# A nanobody at the tryptophan loop of CutA

Let us begin with a tryptophan. It sits in a target loop between a proline and an aspartate, offering both a broad ring and a hydrogen-bonding group. The target is CutA, a divalent-cation tolerance protein from Actinomycetes, and the binder is a 125-residue nanobody. Every structure and binding outcome here was computed, and none was measured.

The target sequence: MTDSQPLLVFTATPDREAGMVLLKSAVASHLAASGQVVGPAGNVFWHLGELGTGEEWQVSLRTTSERYAELETHLLERHPWDNPEIMYVVVGGGSQACLEWLKRETRTSP

The starting nanobody: QVQLVESGGGSVQAGGSLRLSCAASGTTSSIKIMGWFRQAPGKEREGVAALDIVYGYTYYADSVKGRFTVSLDNAKNTVYLQMNSLKPEDTALYYCAAGLLLTRYSLFPEEYDYWGQGTQVTVSA

Numbering runs sequentially along each chain, with no antibody scheme. Our tryptophan is the target's Trp81, flanked by Pro80 and Asp82. The site also includes the target's Pro14, Asp15 and Ala18, the strand residues Phe45 and His47, the adjoining Leu48, and the acids Glu50, Glu55, Glu56 and Glu85. All substitutions were in the binder, and each round started from the template, the best design so far.

## CDR3 along the site

The first round was Leu100Pro + Leu101Arg. Leu100 had grazed the target's Asp82, while Leu101 rested against it. As far as binding the target went, the pair was predicted to be beneficial, and it became the template. Both new residues only brushed Asp82, so the contacts did not explain the gain. Proline may have stiffened the loop, and arginine may have suited the acidic surface.

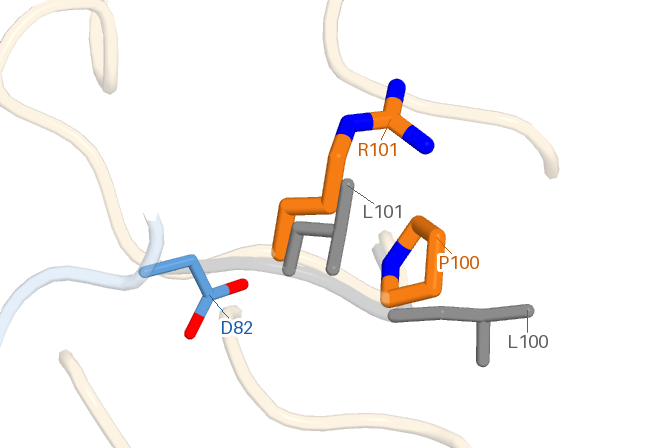
Leu100Pro + Leu101Arg beside the target's Asp82, with old side chains gray, new ones orange and target residues blue. The close-ups each come from a single predicted structure, whose polar contacts are dashed; the discussion ignores those that don't recur across predictions.

Next came Leu102Phe + Phe108Thr. Leu102 had lain against the target's Trp81 and hydrogen-bonded through its backbone to Asp82; Phe108 had covered Phe45, His47 and Gly52. This sequence was predicted to bind much more loosely. Phe102 additionally reached Pro14 and Pro80 but lost part of the bonding to Asp82, and Thr108 kept only Phe45. The binder's Tyr55 and Tyr57 also lost contacts, suggesting that the new ring crowded CDR2.

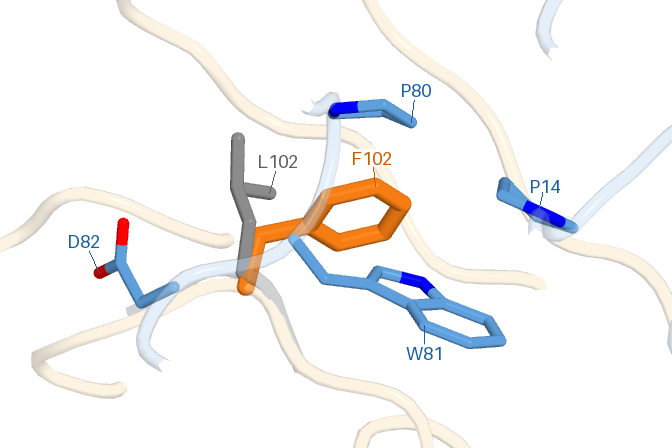
Leu102Phe with the target's Pro14, Pro80, Trp81 and Asp82.

Round three was Phe108Ala + Pro109His + Glu110Gly. Phe108 had the contacts just described, Pro109 had no steady partner, and Glu110 lay against the target's Leu48, near Glu50. In this variant, the modelled bond was stronger than in the template, and all three substitutions were carried forward. Ala108 still touched His47, His109 hydrogen-bonded to Glu50 through backbone and side chain, and the binder's Glu111 settled against His47. Trading a repulsive acid for a hydrogen-bond donor near Glu50 plausibly helped, although the binder's Asp62 now approached the target's Glu55.

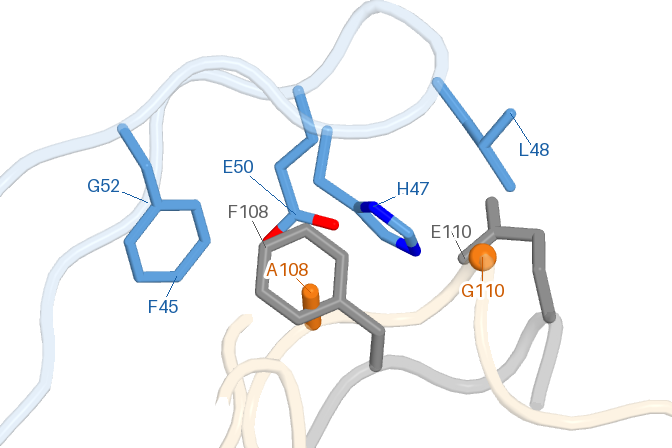
Phe108Ala and Glu110Gly with the target's Phe45, His47, Leu48, Glu50 and Gly52.

## CDR2 and the contacts around His47

Round four tried Tyr57His + Tyr59Ile + Thr103Ile. Tyr57 had spanned the target's Pro14, Asp15, Ala18 and Pro80. Tyr59 had touched Pro14 and hydrogen-bonded to Trp81, while Thr103 skimmed Trp81 and Asp82. For predicted binding, the set was strongly detrimental. The complex could not be placed reliably, but tyrosine rings stack well on proline, and isoleucine cannot replace a hydroxyl's hydrogen bond.

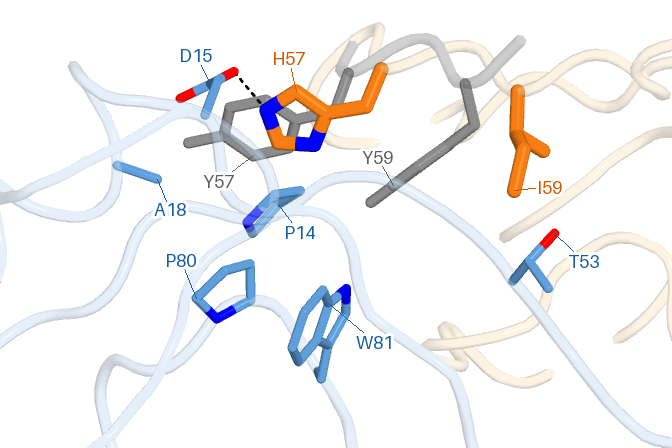
Tyr57His and Tyr59Ile near the target's Pro14, Asp15, Ala18, Pro80 and Trp81.

Arg101Leu + His109Pro restored two starting residues. Arg101 had only grazed the target's Asp82, whereas His109 had bonded to Glu50. The resulting sequence was computed to bind far more loosely. Leu101 regained its contact with Asp82, but Pro109 hardly reached Glu50. Proline has no backbone NH and no polar side chain, which probably mattered, though the lost positive charge may also have contributed.

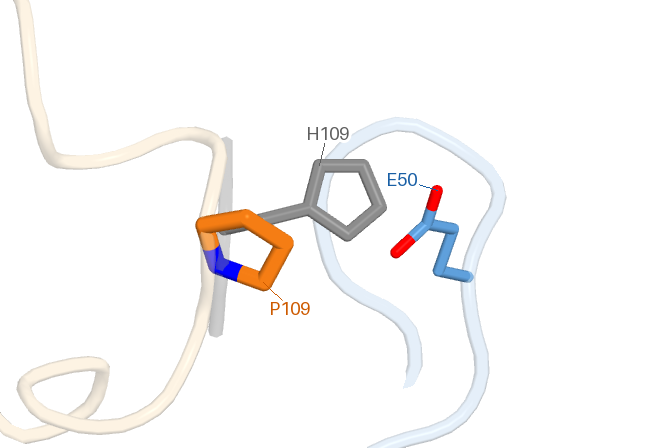
His109Pro beside the target's Glu50.

Then came Tyr105Asp + Glu111Gln. Tyr105 had leaned on the target's Phe45 and His47, and Glu111 had hydrogen-bonded to His47. Here the predicted bond was much weaker than in the template. Asp105 still touched both rings, but Gln111 lost the hydrogen bond, and the binder's His109 lost its backbone bond to Glu50. A small carboxylate was probably a poor partner for an aromatic patch among acids.

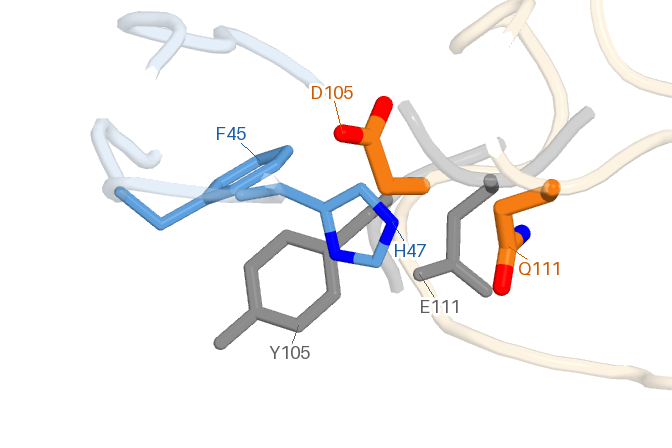
Tyr105Asp + Glu111Gln against the target's Phe45 and His47.

Round seven, Tyr59Val + Tyr105Ser + Glu111Gln, changed the same partners of the target's Phe45 and His47, plus the tyrosine bonded to Trp81. As far as modelled binding went, it was highly detrimental. No dependable arrangement emerged, perhaps because both halves of the interface gave up a ring at once.

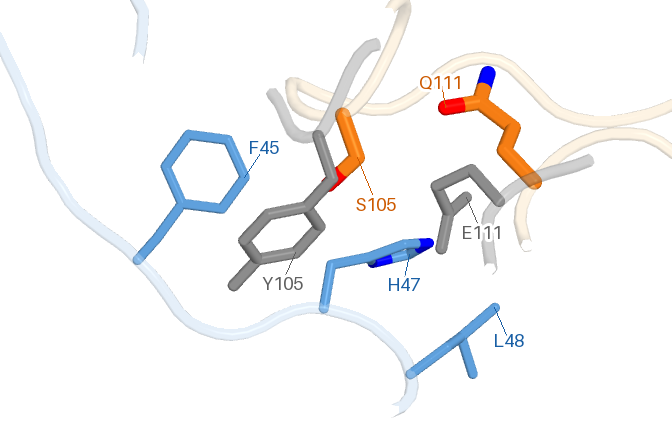
Tyr105Ser and Glu111Gln near the target's Phe45, His47 and Leu48.

In Lys32Gly + Ala108Tyr + Glu111Arg, the CDR1 lysine had formed a salt bridge with the target's Asp82, and the other two residues had touched His47. This sequence was expected to bind much more loosely, and its placement was uncertain. Glycine could not keep the salt bridge, and two bulky replacements may have crowded His47.

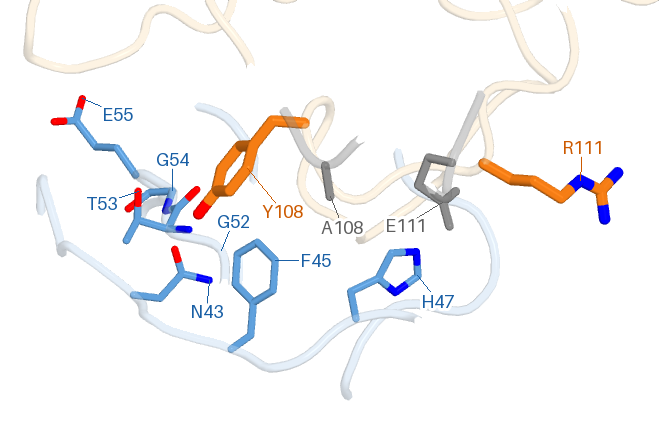
Ala108Tyr and Glu111Arg laid onto the template's pose, near the target's Asn43, Phe45, His47 and Glu55.

## Around Pro80, Trp81 and Asp82

Round nine was Lys32Arg + Tyr55Val. Lys32 had paired with the target's Asp82, and Tyr55 had rested on Pro80. The variant's computed bond was weaker than the template's. Arg32 merely brushed Pro80, Val55 found no steady partner, and the binder's Leu102 lost a hydrogen bond to Asp82. Keeping the charge did not keep the salt bridge, so side-chain shape probably mattered too.

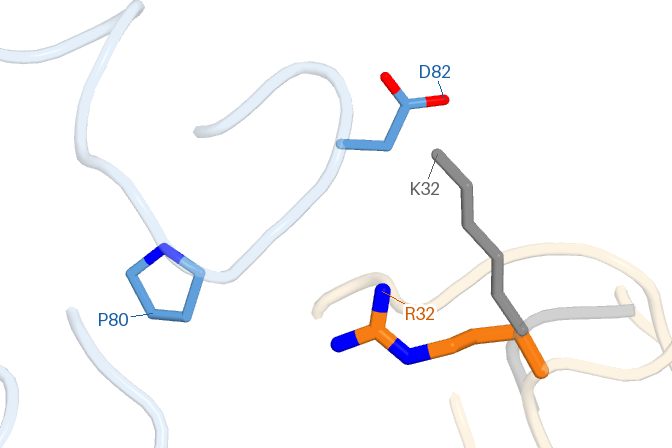
Lys32Arg with the target's Pro80 and Asp82.

Tyr55Met + Arg104Gly + Leu107Ile followed. Besides Tyr55 on the target's Pro80, this involved Arg104, which had lain against Trp81 and formed salt bridges with Glu56 and Glu85, and Leu107, which skirted Glu50. For binding, the prediction was strongly unfavorable. The binder's position was unresolved, but glycine could supply neither arginine's charge nor its surface.

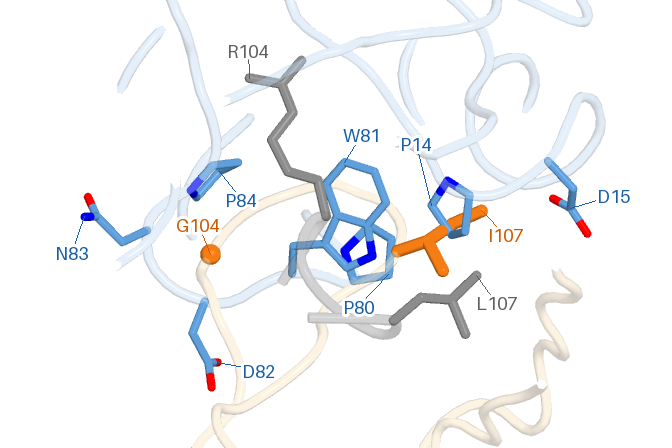
Arg104Gly and Leu107Ile laid onto the template's pose, with the target's Pro14, Pro80, Trp81 and Asp82.

Round eleven was Pro100Lys + Arg104Lys + Tyr105Lys. Pro100 had grazed the target's Asp82, Arg104 had bridged Glu56 and Glu85, and Tyr105 had covered Phe45 and His47. The sequence with these lysines was predicted to bind far more loosely, with no trustworthy complex. Positive charge alone apparently could not replace a flat guanidinium, an aromatic ring and a rigid proline.

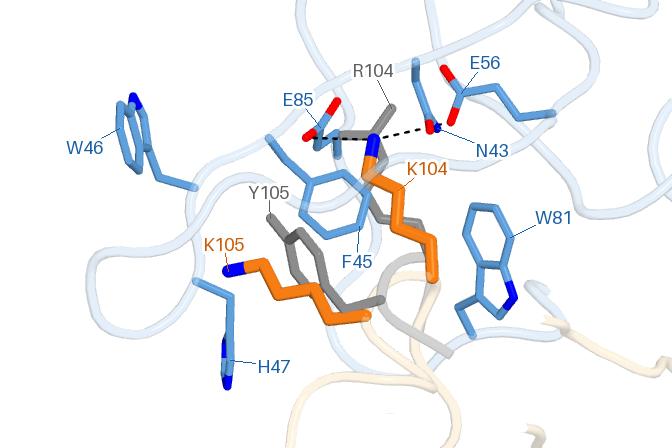
Arg104Lys and Tyr105Lys near the target's Phe45, His47, Glu56, Trp81 and Glu85.

Next was Tyr59Ser + Thr103Ile + Tyr105Ile. Tyr59 had bonded to the target's Trp81, Thr103 had skimmed it, and Tyr105 had met Phe45 and His47. The modelled bond was much weaker than the template's, and the geometry was unreliable. Serine's hydroxyl probably fell short of Trp81, and isoleucine offered no flat face for stacking.

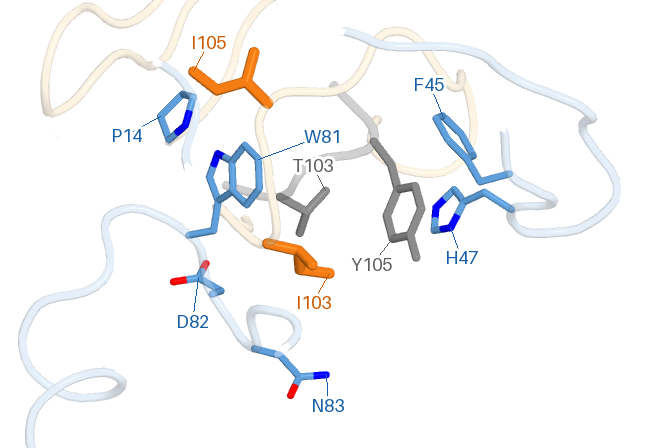
Tyr105Ile and Thr103Ile laid onto the template's pose, near the target's Phe45, His47, Trp81 and Asp82.

Round fourteen's predecessor, Tyr59Trp + Leu102His + Gly110Glu, changed two partners of the target's Trp81 and a glycine that lightly touched His47, Leu48 and Glu50. As far as predicted binding went, it was very detrimental. No convincing fit was found. The new rings may have fitted poorly around Trp81, and the glutamate presumably revived the repulsion with Glu50.

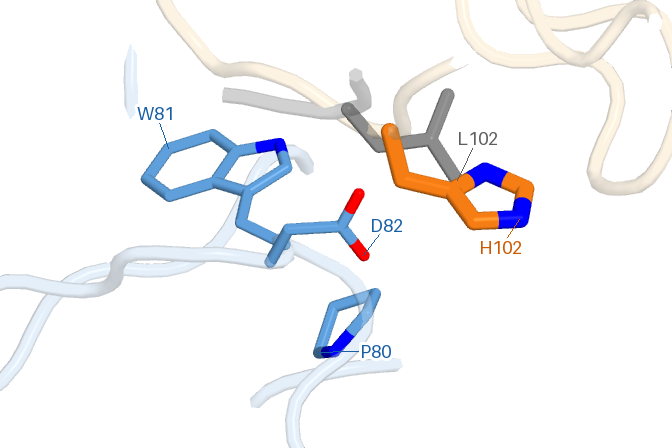
Leu102His with the target's Pro80, Trp81 and Asp82.

Round fourteen was Tyr55Arg + Arg101Lys + Thr103Lys. Tyr55 had rested on the target's Pro80, while the other two had only glancing contacts around Asp82. This sequence was computed to bind much more loosely. Without a reliable structure the cause stayed unclear, though extra charge may have been poor compensation for the ring on Pro80.

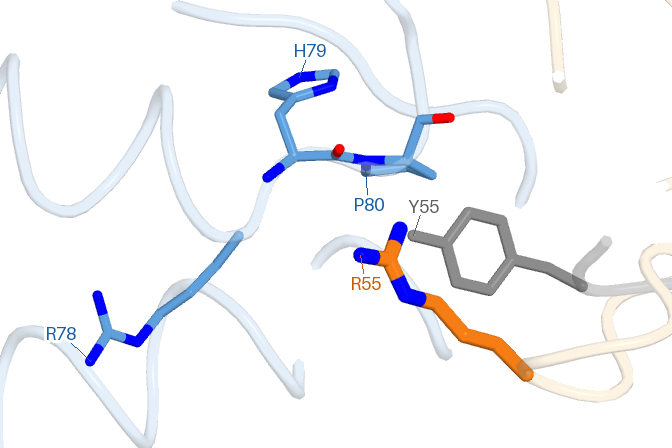
Tyr55Arg beside the target's Arg78, His79 and Pro80.

## Between Glu56 and Glu85

In Tyr57Asp + Arg104Tyr + Tyr105Ile, the old residues had covered the target's Pro14 patch, bridged Glu56 and Glu85, and leaned on Phe45 and His47, respectively. The predicted bond was far weaker than in the template. The placement was again doubtful, but tyrosine could not form salt bridges, and Asp57 may have repelled the target's Asp15.

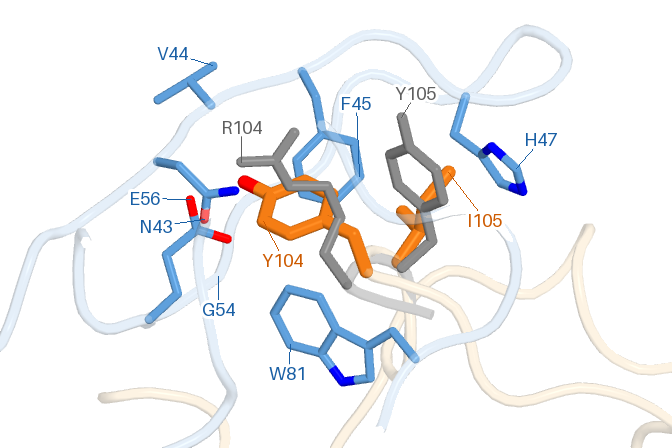
Arg104Tyr and Tyr105Ile laid onto the template's pose, near the target's Phe45, His47, Glu56 and Trp81.

Arg104His + Tyr105Arg shifted the arginine along by one position, changing the partners of the target's Glu56 and Glu85 and of Phe45 and His47. For modelled binding, this was strongly detrimental. His104 touched Phe45 and Trp81, and Arg105 kept the tyrosine's neighbors, but the salt bridges vanished, as did the backbone bond from the binder's His109 to Glu50. The charge apparently had to come from position 104.

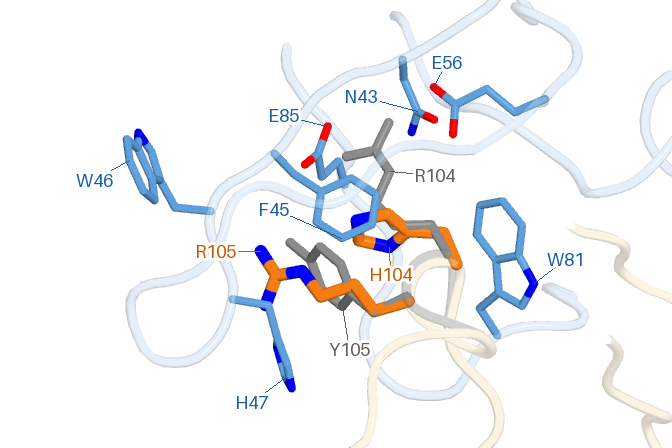
Arg104His + Tyr105Arg with the target's Phe45, His47, Glu56, Trp81 and Glu85.

Round seventeen was Arg104Asn + His109Tyr, replacing the arginine that bridged the target's Glu56 and Glu85 and the histidine bonded to Glu50. The sequence was predicted to bind much more loosely. Asn104 touched only Trp81, while Tyr109 kept the backbone bond to Glu50 but lost the side-chain one. Either loss could have mattered.

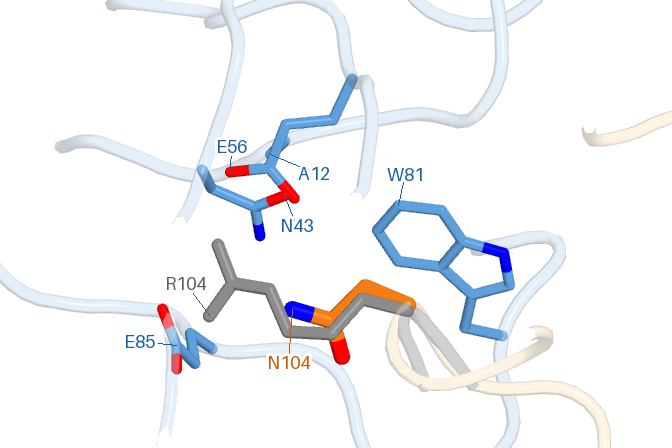
Arg104Asn with the target's Ala12, Asn43, Glu56, Trp81 and Glu85.

## The whole interface

The best design was the round-three template, carrying Leu100Pro + Leu101Arg + Phe108Ala + Pro109His + Glu110Gly. Its predicted binding was far better than the starting nanobody's, although the modelled interface was only moderately confident.

The final sequence: QVQLVESGGGSVQAGGSLRLSCAASGTTSSIKIMGWFRQAPGKEREGVAALDIVYGYTYYADSVKGRFTVSLDNAKNTVYLQMNSLKPEDTALYYCAAGPRLTRYSLAHGEYDYWGQGTQVTVSA

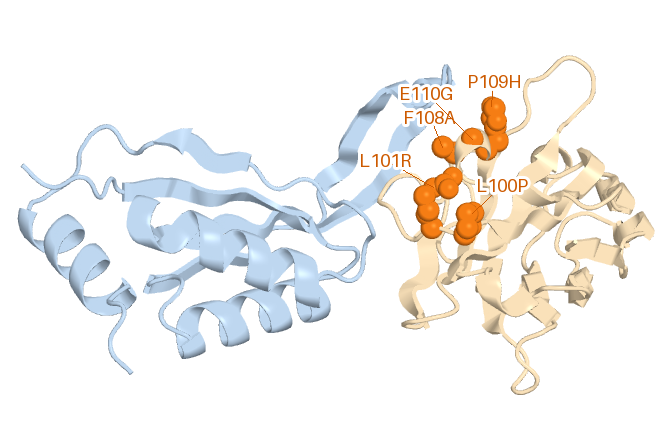
The final complex, with the target pale blue, the binder pale orange and side chains that differ from the start as orange spheres.

So what does this target want? Substitutions always came in groups, so each position's role is an inference. Around the target's Trp81 loop and Pro14, the predictions favored tyrosines at binder positions 55, 57 and 59, leucine at 102 with its backbone bonded to Asp82, and lysine at 32 to pair with that acid. They favored arginine at 104, long enough to lie against Trp81 and reach Glu56 and Glu85, and retained Pro100 and Arg101 at the margin.

Around the target's Phe45, His47 and Glu50, they favored an aromatic ring at binder position 105, a small residue at 108, histidine as a donor at 109, glycine at 110, and glutamate at 111 to bond with His47. They disfavored stripping the tyrosine rings, putting a ring at 102, placing an acid beside Glu50, and adding positive charge at the expense of a well-fitted side chain.